# A nanobody against the loop and helix surface of a PTS EIIB domain

The surface this nanobody covers is largely hydrophobic: a loop with a leucine between two glycines, the helix that follows it, and a second loop carrying phenylalanine and leucine. It belongs to a PTS EIIB type-2 domain-containing protein from Chloroflexota.

Target sequence: MKKLRIMTVCGFGLGSSMILKITLDGILKENNIQAETFCADSTTAVGESFDVVFTSRDMSQLFKNVNKPVVVIDNFLSKDEIRSKGLEVVQKAAAES

Starting nanobody: ELQLVESGGGLVQAGGSLTVSCAASGDIFGILVMGWSRQAPGKERELVAEIFFDGSTRYADTVKGRFTISRDNAKNTLYLQMNSLKPEDTAMYYCAAIRRTVDDDLEEHWGQGTQVTVSG

The predicted pose of the binder on its target:
């Protein structure tokens, strides 16, 4: 049984894909969701195996034709935004795996 | 409070090299990532290079192979070695850091910038 894979890709500011990952890991732990989170480079991201991607608005175009959920984050320093936009998407994806 | 002060900018000929530095002082604990961003006149600020707390690095495609980011933990100083400089590299270069406070908040800090001008 494959573990849910959640990718972070962000061209928005310093450390944004790693900060998204760290923040998301905290949210997953708070909600007892088993998932693997990882950062990806914008040049290789579309070729990665993932179930959900968290990204910035400028990078979201990379996933225009991908049949996977794309969560667009505007303020990567906001845990509240990441939770409010992403938690239900991740929970739904976990239920469908 | 975390303070970041850049230095080392200047005028350089195309094809030349330059190192910019960023000294960190004050509340230096909890830094997750440090990096360099740049802004040319009339353009949006763009990330150039970053170095994470585990030592891993990332670079913008436009500078890969030419720029090297490094950090001297003993001096709390971030460096950007820029080689094979092009007129397109002309910009104000900003040092930035994100730290996690004791209250588990994330804080983003920026320096004032150092100008890099590449002629020719």
């Amino acid at each position: 049984m494959k573990k849910l894979r959640i990718m972070t890709v962000c061209g928005f500011g310093l450390g944004s894909s790693m900060i998204l990952k760290i923040t998301l890991d905290g949210i997953l732990k708070e909600n007892n969701i088993q998932a693997e989170t990882f950062c990806a480079d914008s040049t290789t991201a579309v070729g990665e195996s993932f179930d959900v991607v968290f990204t910035s608005r400028d990078m979201s175009q990379l996933f225009k034709n991908v049949n996977k959920p794309v969560v667009v984050i505007d303020n990567f320093l906001s845990k509240d935004e990441i939770r409010s936009k992403g938690l239900e998407v991740v929970q739904k994806a976990a239920a469908e795996s | 409070e975390l303070q970041l002060v850049e230095s080392g900018g200047g005028l350089v000929q195309a094809g030349g090299s330059l190192t910019v530095s960023c000294a960190a002082s004050g509340d230096i604990f909890g830094i997750l990532v440090m990096g360099w961003s740049r802004q040319a006149p009339g353009k949006e600020r763009e990330l150039v290079a970053e170095i994470f707390f585990d030592g891993s690095t990332r670079y913008a495609d436009t500078v890969k192979g030419r720029f090297t980011i490094s950090r001297d933990n003993a001096k709390n100083t971030l460096y950007l070695q820029m080689n094979s400089l092009k007129p397109e590299d002309t910009a104000m270069y900003y040092c930035a850091a994100i730290r996690r406070t004791v209250d588990d908040d994330l804080e983003e800090h920026w320096g004032q910038g150092t100008q890099v001008t590449v002629s020719g």

Structures and outcomes alike are computed rather than measured, with each change judged from a predicted interface. Numbering is sequential along each chain, not by an antibody scheme. Each trial modifies the parent, meaning the best design so far.

## CDR1, CDR2 and the target's glycine loop

Trial 1 changes binder Gly35 to Asn and Phe52 to Trp, and predicted binding is reduced. In the parent, Phe52 lies against target Gly15 and Met18, while Gly35 grazes target Leu14. The variant has no reliable pose. Both replacements are larger, so crowding is a plausible cause.

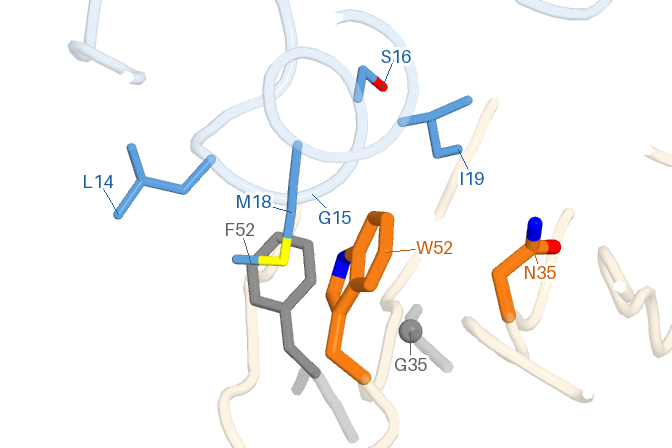
Binder Phe52 to Trp and Gly35 to Asn, with old side chains gray, new ones orange, and target residues including Leu14, Gly15 and Met18 blue. Throughout, dashed lines are the polar contacts of just the one model drawn; the discussion ignores those that don't recur across predictions.

In trial 2, binder Glu50 to Met with Arg100 to Gly is expected to hurt. Glu50 hydrogen bonds to the backbone of target Gly15, whereas Arg100 only brushes target Ile22. Methionine is a poor substitute for a carboxylate as an acceptor, which may be why the variant cannot be placed confidently.

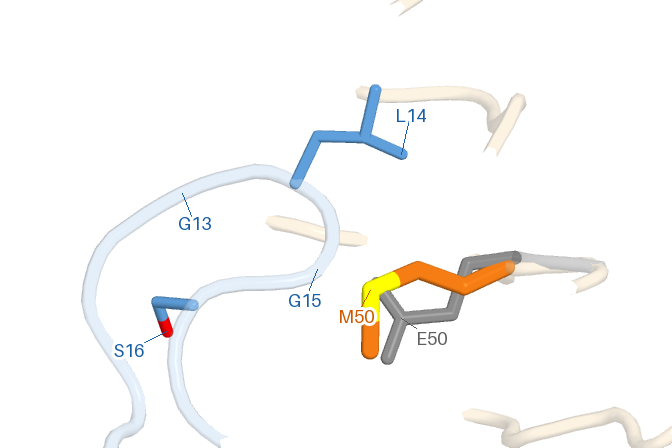
Binder Glu50 to Met, overlaid on the parent's pose beside target Gly13 through Ser16.

Trial 3 pairs binder Glu50 to Tyr with Phe52 to Arg, and the modelled interface deteriorates. Both original residues meet target Gly15, one by hydrogen bonding and one by packing. Glycine leaves its backbone accessible to such close partners, and this pair probably disturbs both, though no dependable pose emerges to confirm it.

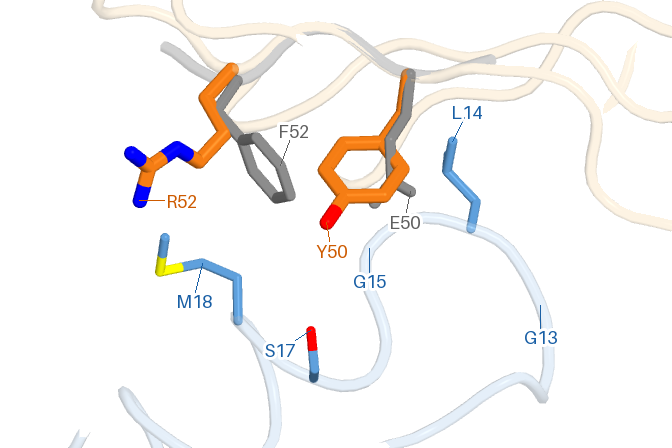
Binder Glu50 to Tyr and Phe52 to Arg, laid onto the parent's pose near target Gly15 and Met18.

Binder Leu32 to Tyr, Glu50 to Gln and Ala97 to Ile, in trial 4, are predicted to diminish binding. Leu32 originally rests on target Ile19, and Ala97 skims target Leu14. The new placement is uncertain. Glutamine can still hydrogen bond, so the cause could be its missing charge or the added bulk elsewhere.

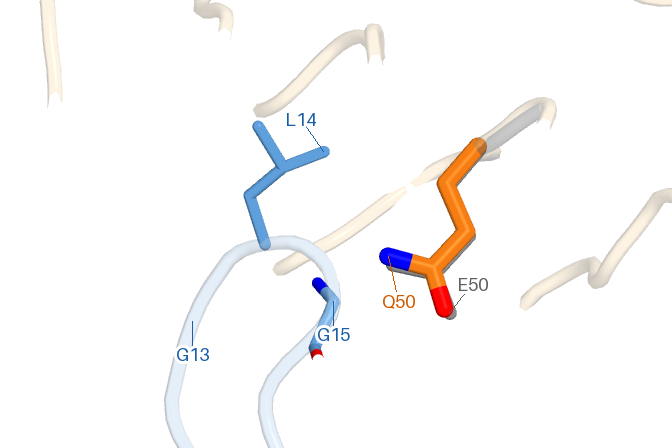
Binder Glu50 to Gln, superimposed on the parent's pose by target Gly13, Leu14 and Gly15.

Trial 5 makes binder Leu32 to Asn, Met34 to Phe and Phe52 to Met, giving what is expected to be a weaker binder. No convincing complex results. It gives up a hydrophobic partner for target Ile19 and the flat ring over target Gly15, while Met34, only marginally touching target Leu14, may matter more to the nanobody's core.

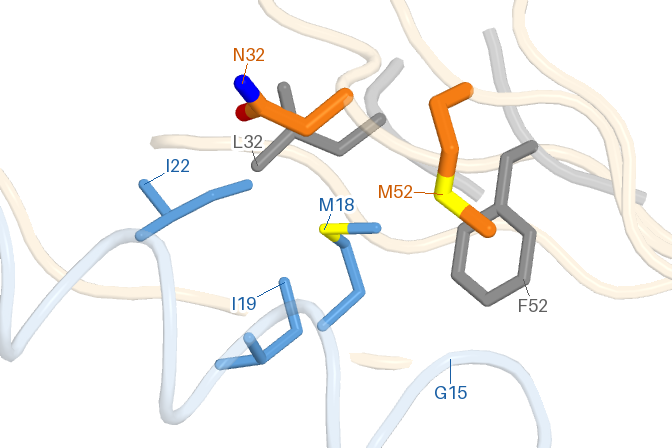
Binder Phe52 to Met and Leu32 to Asn with target Gly15, Met18, Ile19 and Ile22.

With binder Glu50 to Leu and Phe52 to Gln in trial 6, predicted binding falls. Leucine's side chain cannot hydrogen bond to target Gly15, and glutamine offers target Met18 a polar neighbor. That reversal of polarity may explain why the pose is unresolved.

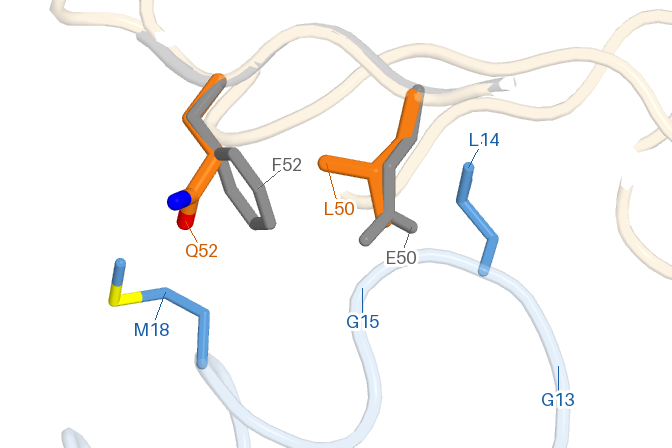
Binder Glu50 to Leu and Phe52 to Gln, overlaid on the parent's pose near target Gly15 and Met18.

## Around target Leu14 and out to the rim

Trial 7 combines binder Arg58 to Lys, Arg100 to Met and Glu108 to Met, and predicted binding is essentially unchanged. Position 58 trades glancing contacts with target Ser17 and Ala40 for packing on Phe12. Met100 has no steady partner, and position 108 shifts from target Leu77 to Leu14. These exchanges bring no evident net benefit, and the parent stays.

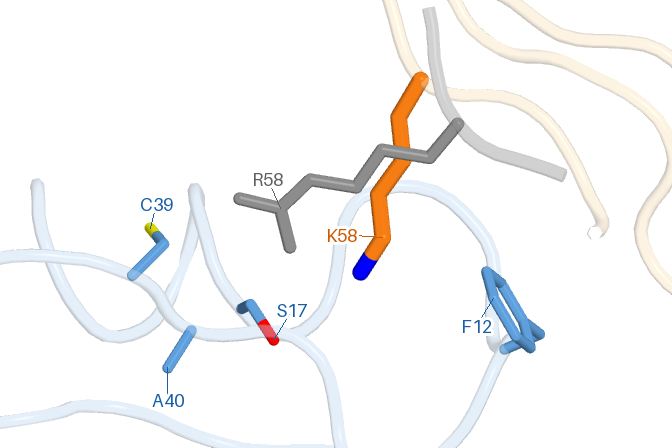
Binder Arg58 to Lys among target Phe12, Ser17, Cys39 and Ala40.

In trial 8, binder Leu32 to Phe, Phe52 to Tyr and Glu108 to Met are expected to hurt. The variant finds no trustworthy pose. Since Met108 is tolerated in trial 7, suspicion falls on the larger residue beside target Ile19 or the new hydroxyl near target Gly15 and Met18.

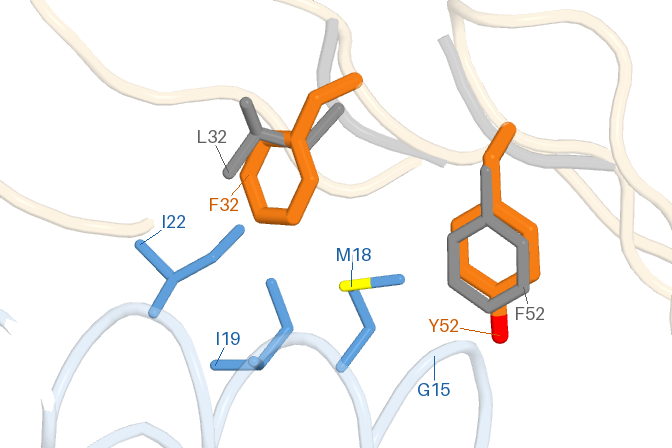
Binder Phe52 to Tyr and Leu32 to Phe, placed on the parent's pose by target Gly15, Met18 and Ile19.

Trial 9 takes binder Gly35 to Pro and Arg58 to Ser, reducing predicted binding. Both original residues touch the target only lightly and the new pose is uncertain, so contacts explain little. Proline may distort the binder strand near target Leu14.

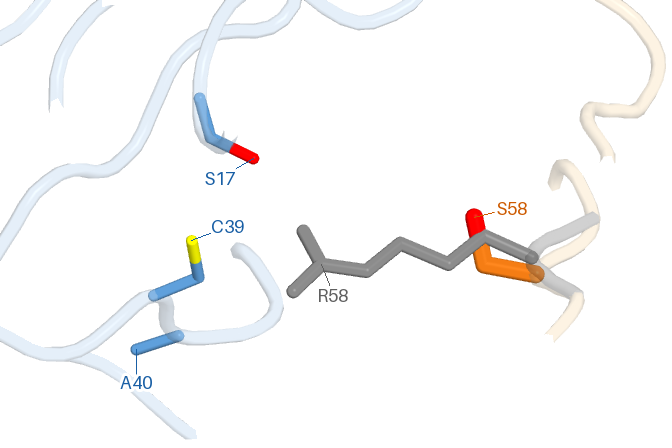
Binder Arg58 to Ser, laid onto the parent's pose near target Ser17, Cys39 and Ala40.

For trial 10, binder Val33 to Phe accompanies Glu50 to Ser, and the modelled interface worsens. Val33 fits against target Leu14 and Gly15, where a ring may be too large, and serine is probably too short to reach the Gly15 backbone. No reliable placement is found, and the starting design remains the parent.

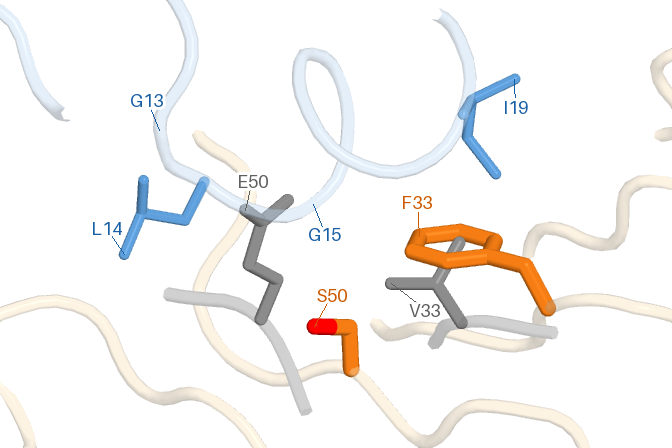
Binder Val33 to Phe and Glu50 to Ser with target Gly13, Leu14, Gly15 and Ile19.

## CDR3 and the patch around target Ile19 and Leu77

Trial 11 introduces binder Arg100 to Met and Leu106 to Phe, which are predicted to boost binding greatly. Leu106 packs only on target Leu77, but Phe106 spans Ile19, Leu77 and Lys79. Met100 gives up a faint contact with target Ile22. Elsewhere, binder Asp104 gains a backbone hydrogen bond to target Lys79, binder Phe53 meets target Met18, and binder Leu32 leaves target Ile19.

A broad ring bridging helix and loop is the likeliest explanation, although neither substitution is tested alone. This variant becomes the parent.

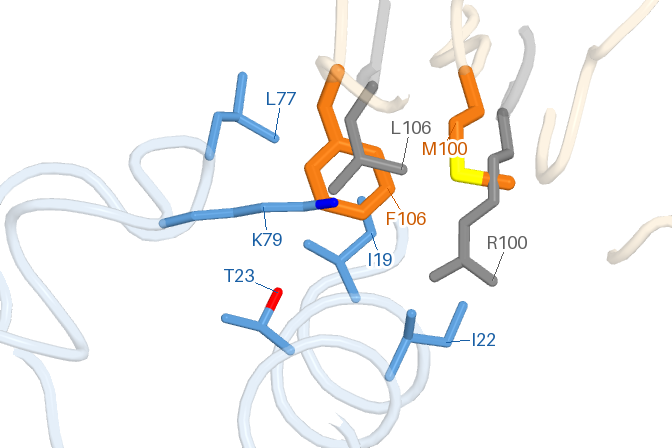
Binder Leu106 to Phe and Arg100 to Met with target Ile19, Ile22, Leu77 and Lys79.

Trial 12 changes binder Phe52 to Met and Ile98 to Arg, and predicted binding drops sharply. Ile98 sits among target Leu14, Ile19, Phe76 and Leu77, where burying a long, charged side chain is probably costly. The ring over target Gly15 also disappears, and the complex is no longer modelled with confidence.

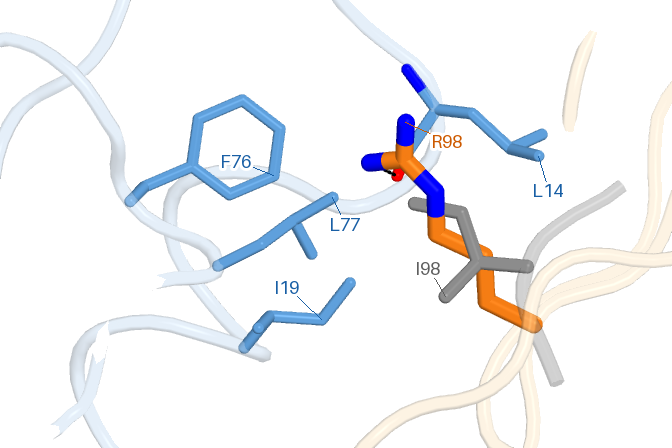
Binder Ile98 to Arg amid target Leu14, Ile19, Phe76 and Leu77.

Binder Ser56 to Arg and Ala96 to Gly, in trial 13, are expected to help. Arg56 just reaches target Met18, where serine has no steady contact, and position 96 grazes target Leu14 before and after. Binder framework residue Trp110 now packs against Leu14, perhaps because removing a methyl group makes room. Both substitutions carry forward.

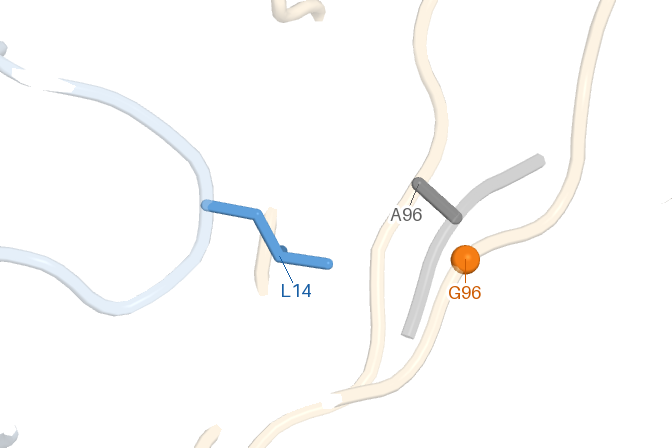
Binder Ala96 to Gly beside target Leu14.

In trial 14, binder Phe52 to Ile and Phe106 to Leu make the modelled interface deteriorate markedly. Ile52 keeps target Met18 but loses Gly15. Phe106 also covers target Ile22 in this parent, whereas Leu106 retains only Ile19 and Leu77. Binder Leu32 returns to target Ile19, but the binder's Asp104 hydrogen bond and Phe53 packing vanish. Branched aliphatic chains apparently cannot cover what the rings do.

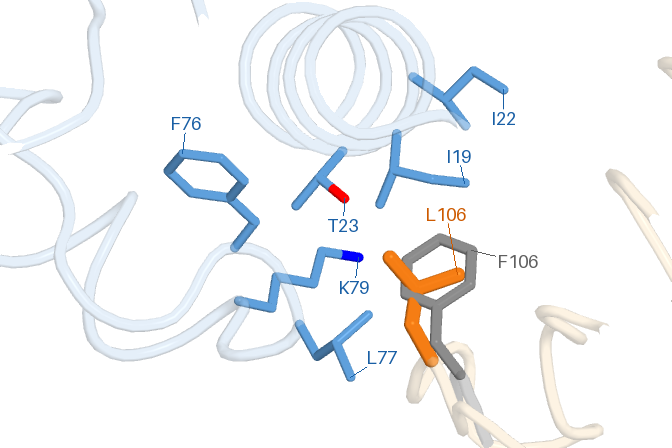
Binder Phe106 to Leu with target Ile19, Ile22, Leu77 and Lys79.

Trial 15, with binder Arg58 to Ser and Ile98 to Leu, is expected to give a much weaker binder. Ser58 loses slight contacts with target Cys10 and Gly11. Leu98 keeps target Ile19 but loses Leu14, Phe76 and Leu77. Binder Val33 and Phe52 both come off target Gly15, while binder Leu32 picks up target Met18. Leucine and isoleucine are the same size, so the branch point may affect how the whole nanobody seats.

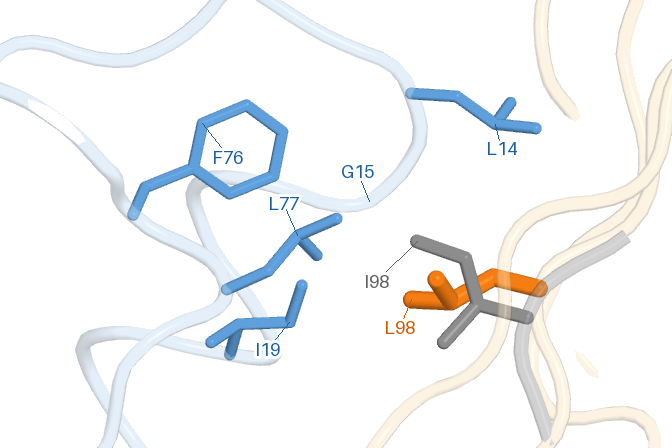
Binder Ile98 to Leu with target Leu14, Gly15, Ile19, Phe76 and Leu77.

## The CDRs across target Leu14, Met18 and Leu77

Trial 16 brings binder Phe53 to Tyr, Arg58 to Glu and Ile98 to Val, and predicted binding improves. Tyr53 stays on target Met18, and Glu58 brushes target Ser17 instead of Cys10 and Gly11. Val98 holds target Leu14 and Ile19 but releases Phe76 and Leu77. Valine preserves isoleucine's beta branch, which may suit this spot, but the contacts do not explain the gain. All three substitutions enter the parent.

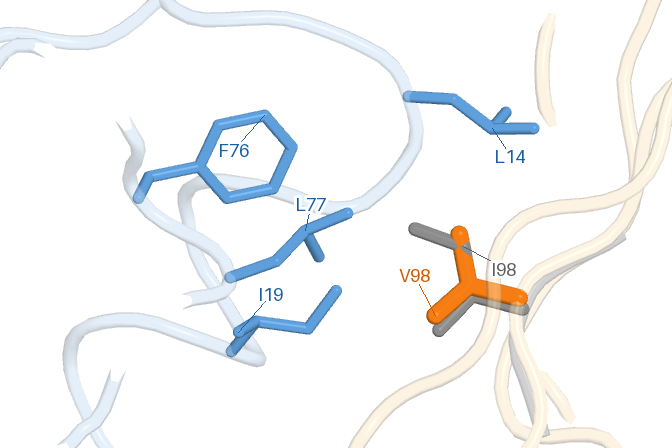
Binder Ile98 to Val near target Leu14, Ile19, Phe76 and Leu77.

In trial 17, binder Phe29 to Ser, Tyr53 to Asp and Phe106 to Leu are predicted to diminish binding substantially. Position 29 has no steady target contact either way, and Asp53 still meets target Met18, though with a charge beside a nonpolar side chain. Leu106 retains only target Leu77, and the hydrogen bond from binder Asp104 to target Lys79 disappears again, suggesting that the ring helps position CDR3.

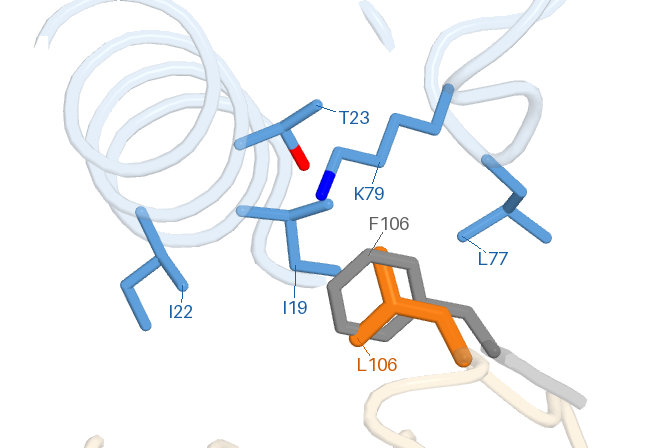
Binder Phe106 to Leu facing target Ile19, Ile22, Thr23, Leu77 and Lys79.

Trial 18 makes binder Val33 to Asp and Glu58 to His, and predicted binding is greatly reduced. Glu58 is peripheral, but Val33 lies directly on target Leu14 and Gly15. The variant has no credible pose, plausibly because a carboxylate there must shed water without gaining a suitable partner.

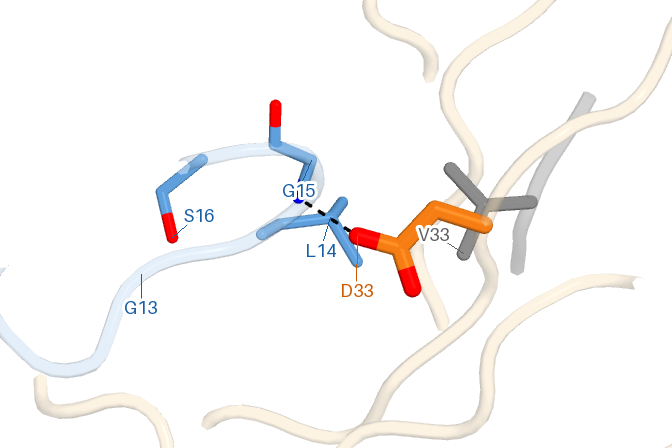
Binder Val33 to Asp beside target Gly13 through Ser16.

With binder Val98 to Ile and Glu108 to Leu in trial 19, the modelled interface deteriorates severely. Ile98 adds target Phe76 to Leu14 and Ile19, and Leu108 rests on target Leu77 as glutamate does. These contacts do not account for the loss, and neither substitution can be blamed alone.

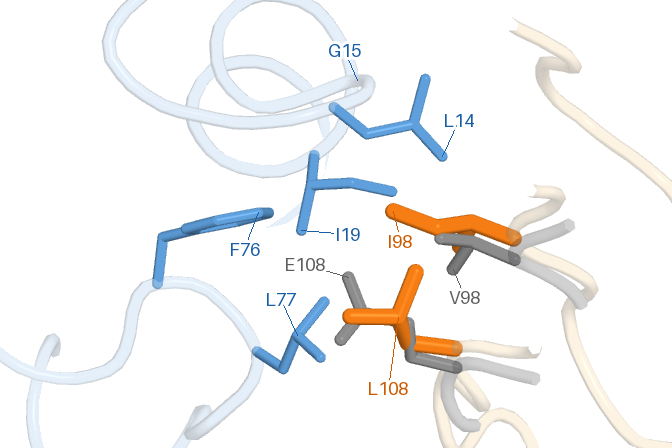
Binder Val98 to Ile and Glu108 to Leu with target Leu14, Ile19, Phe76 and Leu77.

## The whole interface

The best design comes from trial 16 and carries Phe53 to Tyr, Ser56 to Arg, Arg58 to Glu, Ala96 to Gly, Ile98 to Val, Arg100 to Met and Leu106 to Phe. It is expected to be a much stronger binder than the start, with moderate confidence in its modelled interface.

Final nanobody: ELQLVESGGGLVQAGGSLTVSCAASGDIFGILVMGWSRQAPGKERELVAEIFYDGRTEYADTVKGRFTISRDNAKNTLYLQMNSLKPEDTAMYYCGAVRMTVDDDFEEHWGQGTQVTVSG

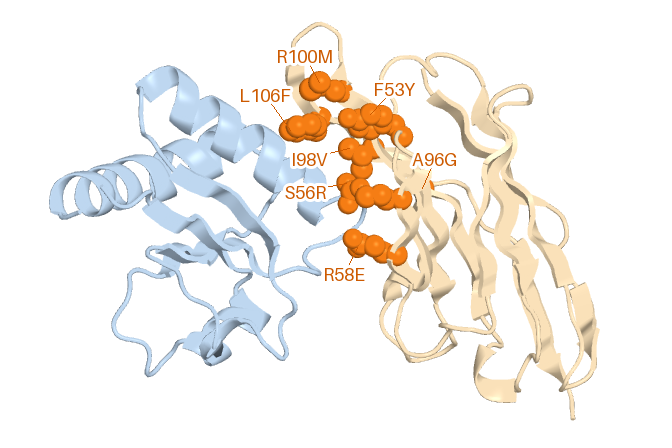
The final complex, with the target pale blue, the binder pale orange and side chains that differ from the start as orange spheres.

Because substitutions come in groups, preferences at single positions are inferences. Around target Leu14 and Gly15, the predictions favor compact, nonpolar binder Val33, a hydrogen-bonding Glu50 and a flat Phe52, with framework Leu47 and Trp110 also against Leu14. They favor an aromatic at binder position 53 over target Met18, and a beta-branched Val98 on target Leu14 and Ile19. Binder Phe106 bridges target Ile19, Ile22, Leu77 and Lys79, flanked by Asp104's backbone hydrogen bond to Lys79 and by Glu108 on Leu77.

The predictions argue against charges at binder positions 33 and 98, leucine at 98 or 106, and replacing Glu50 or Phe52. They favor side chains shaped to this hydrophobic surface over simply adding more hydrophobic bulk.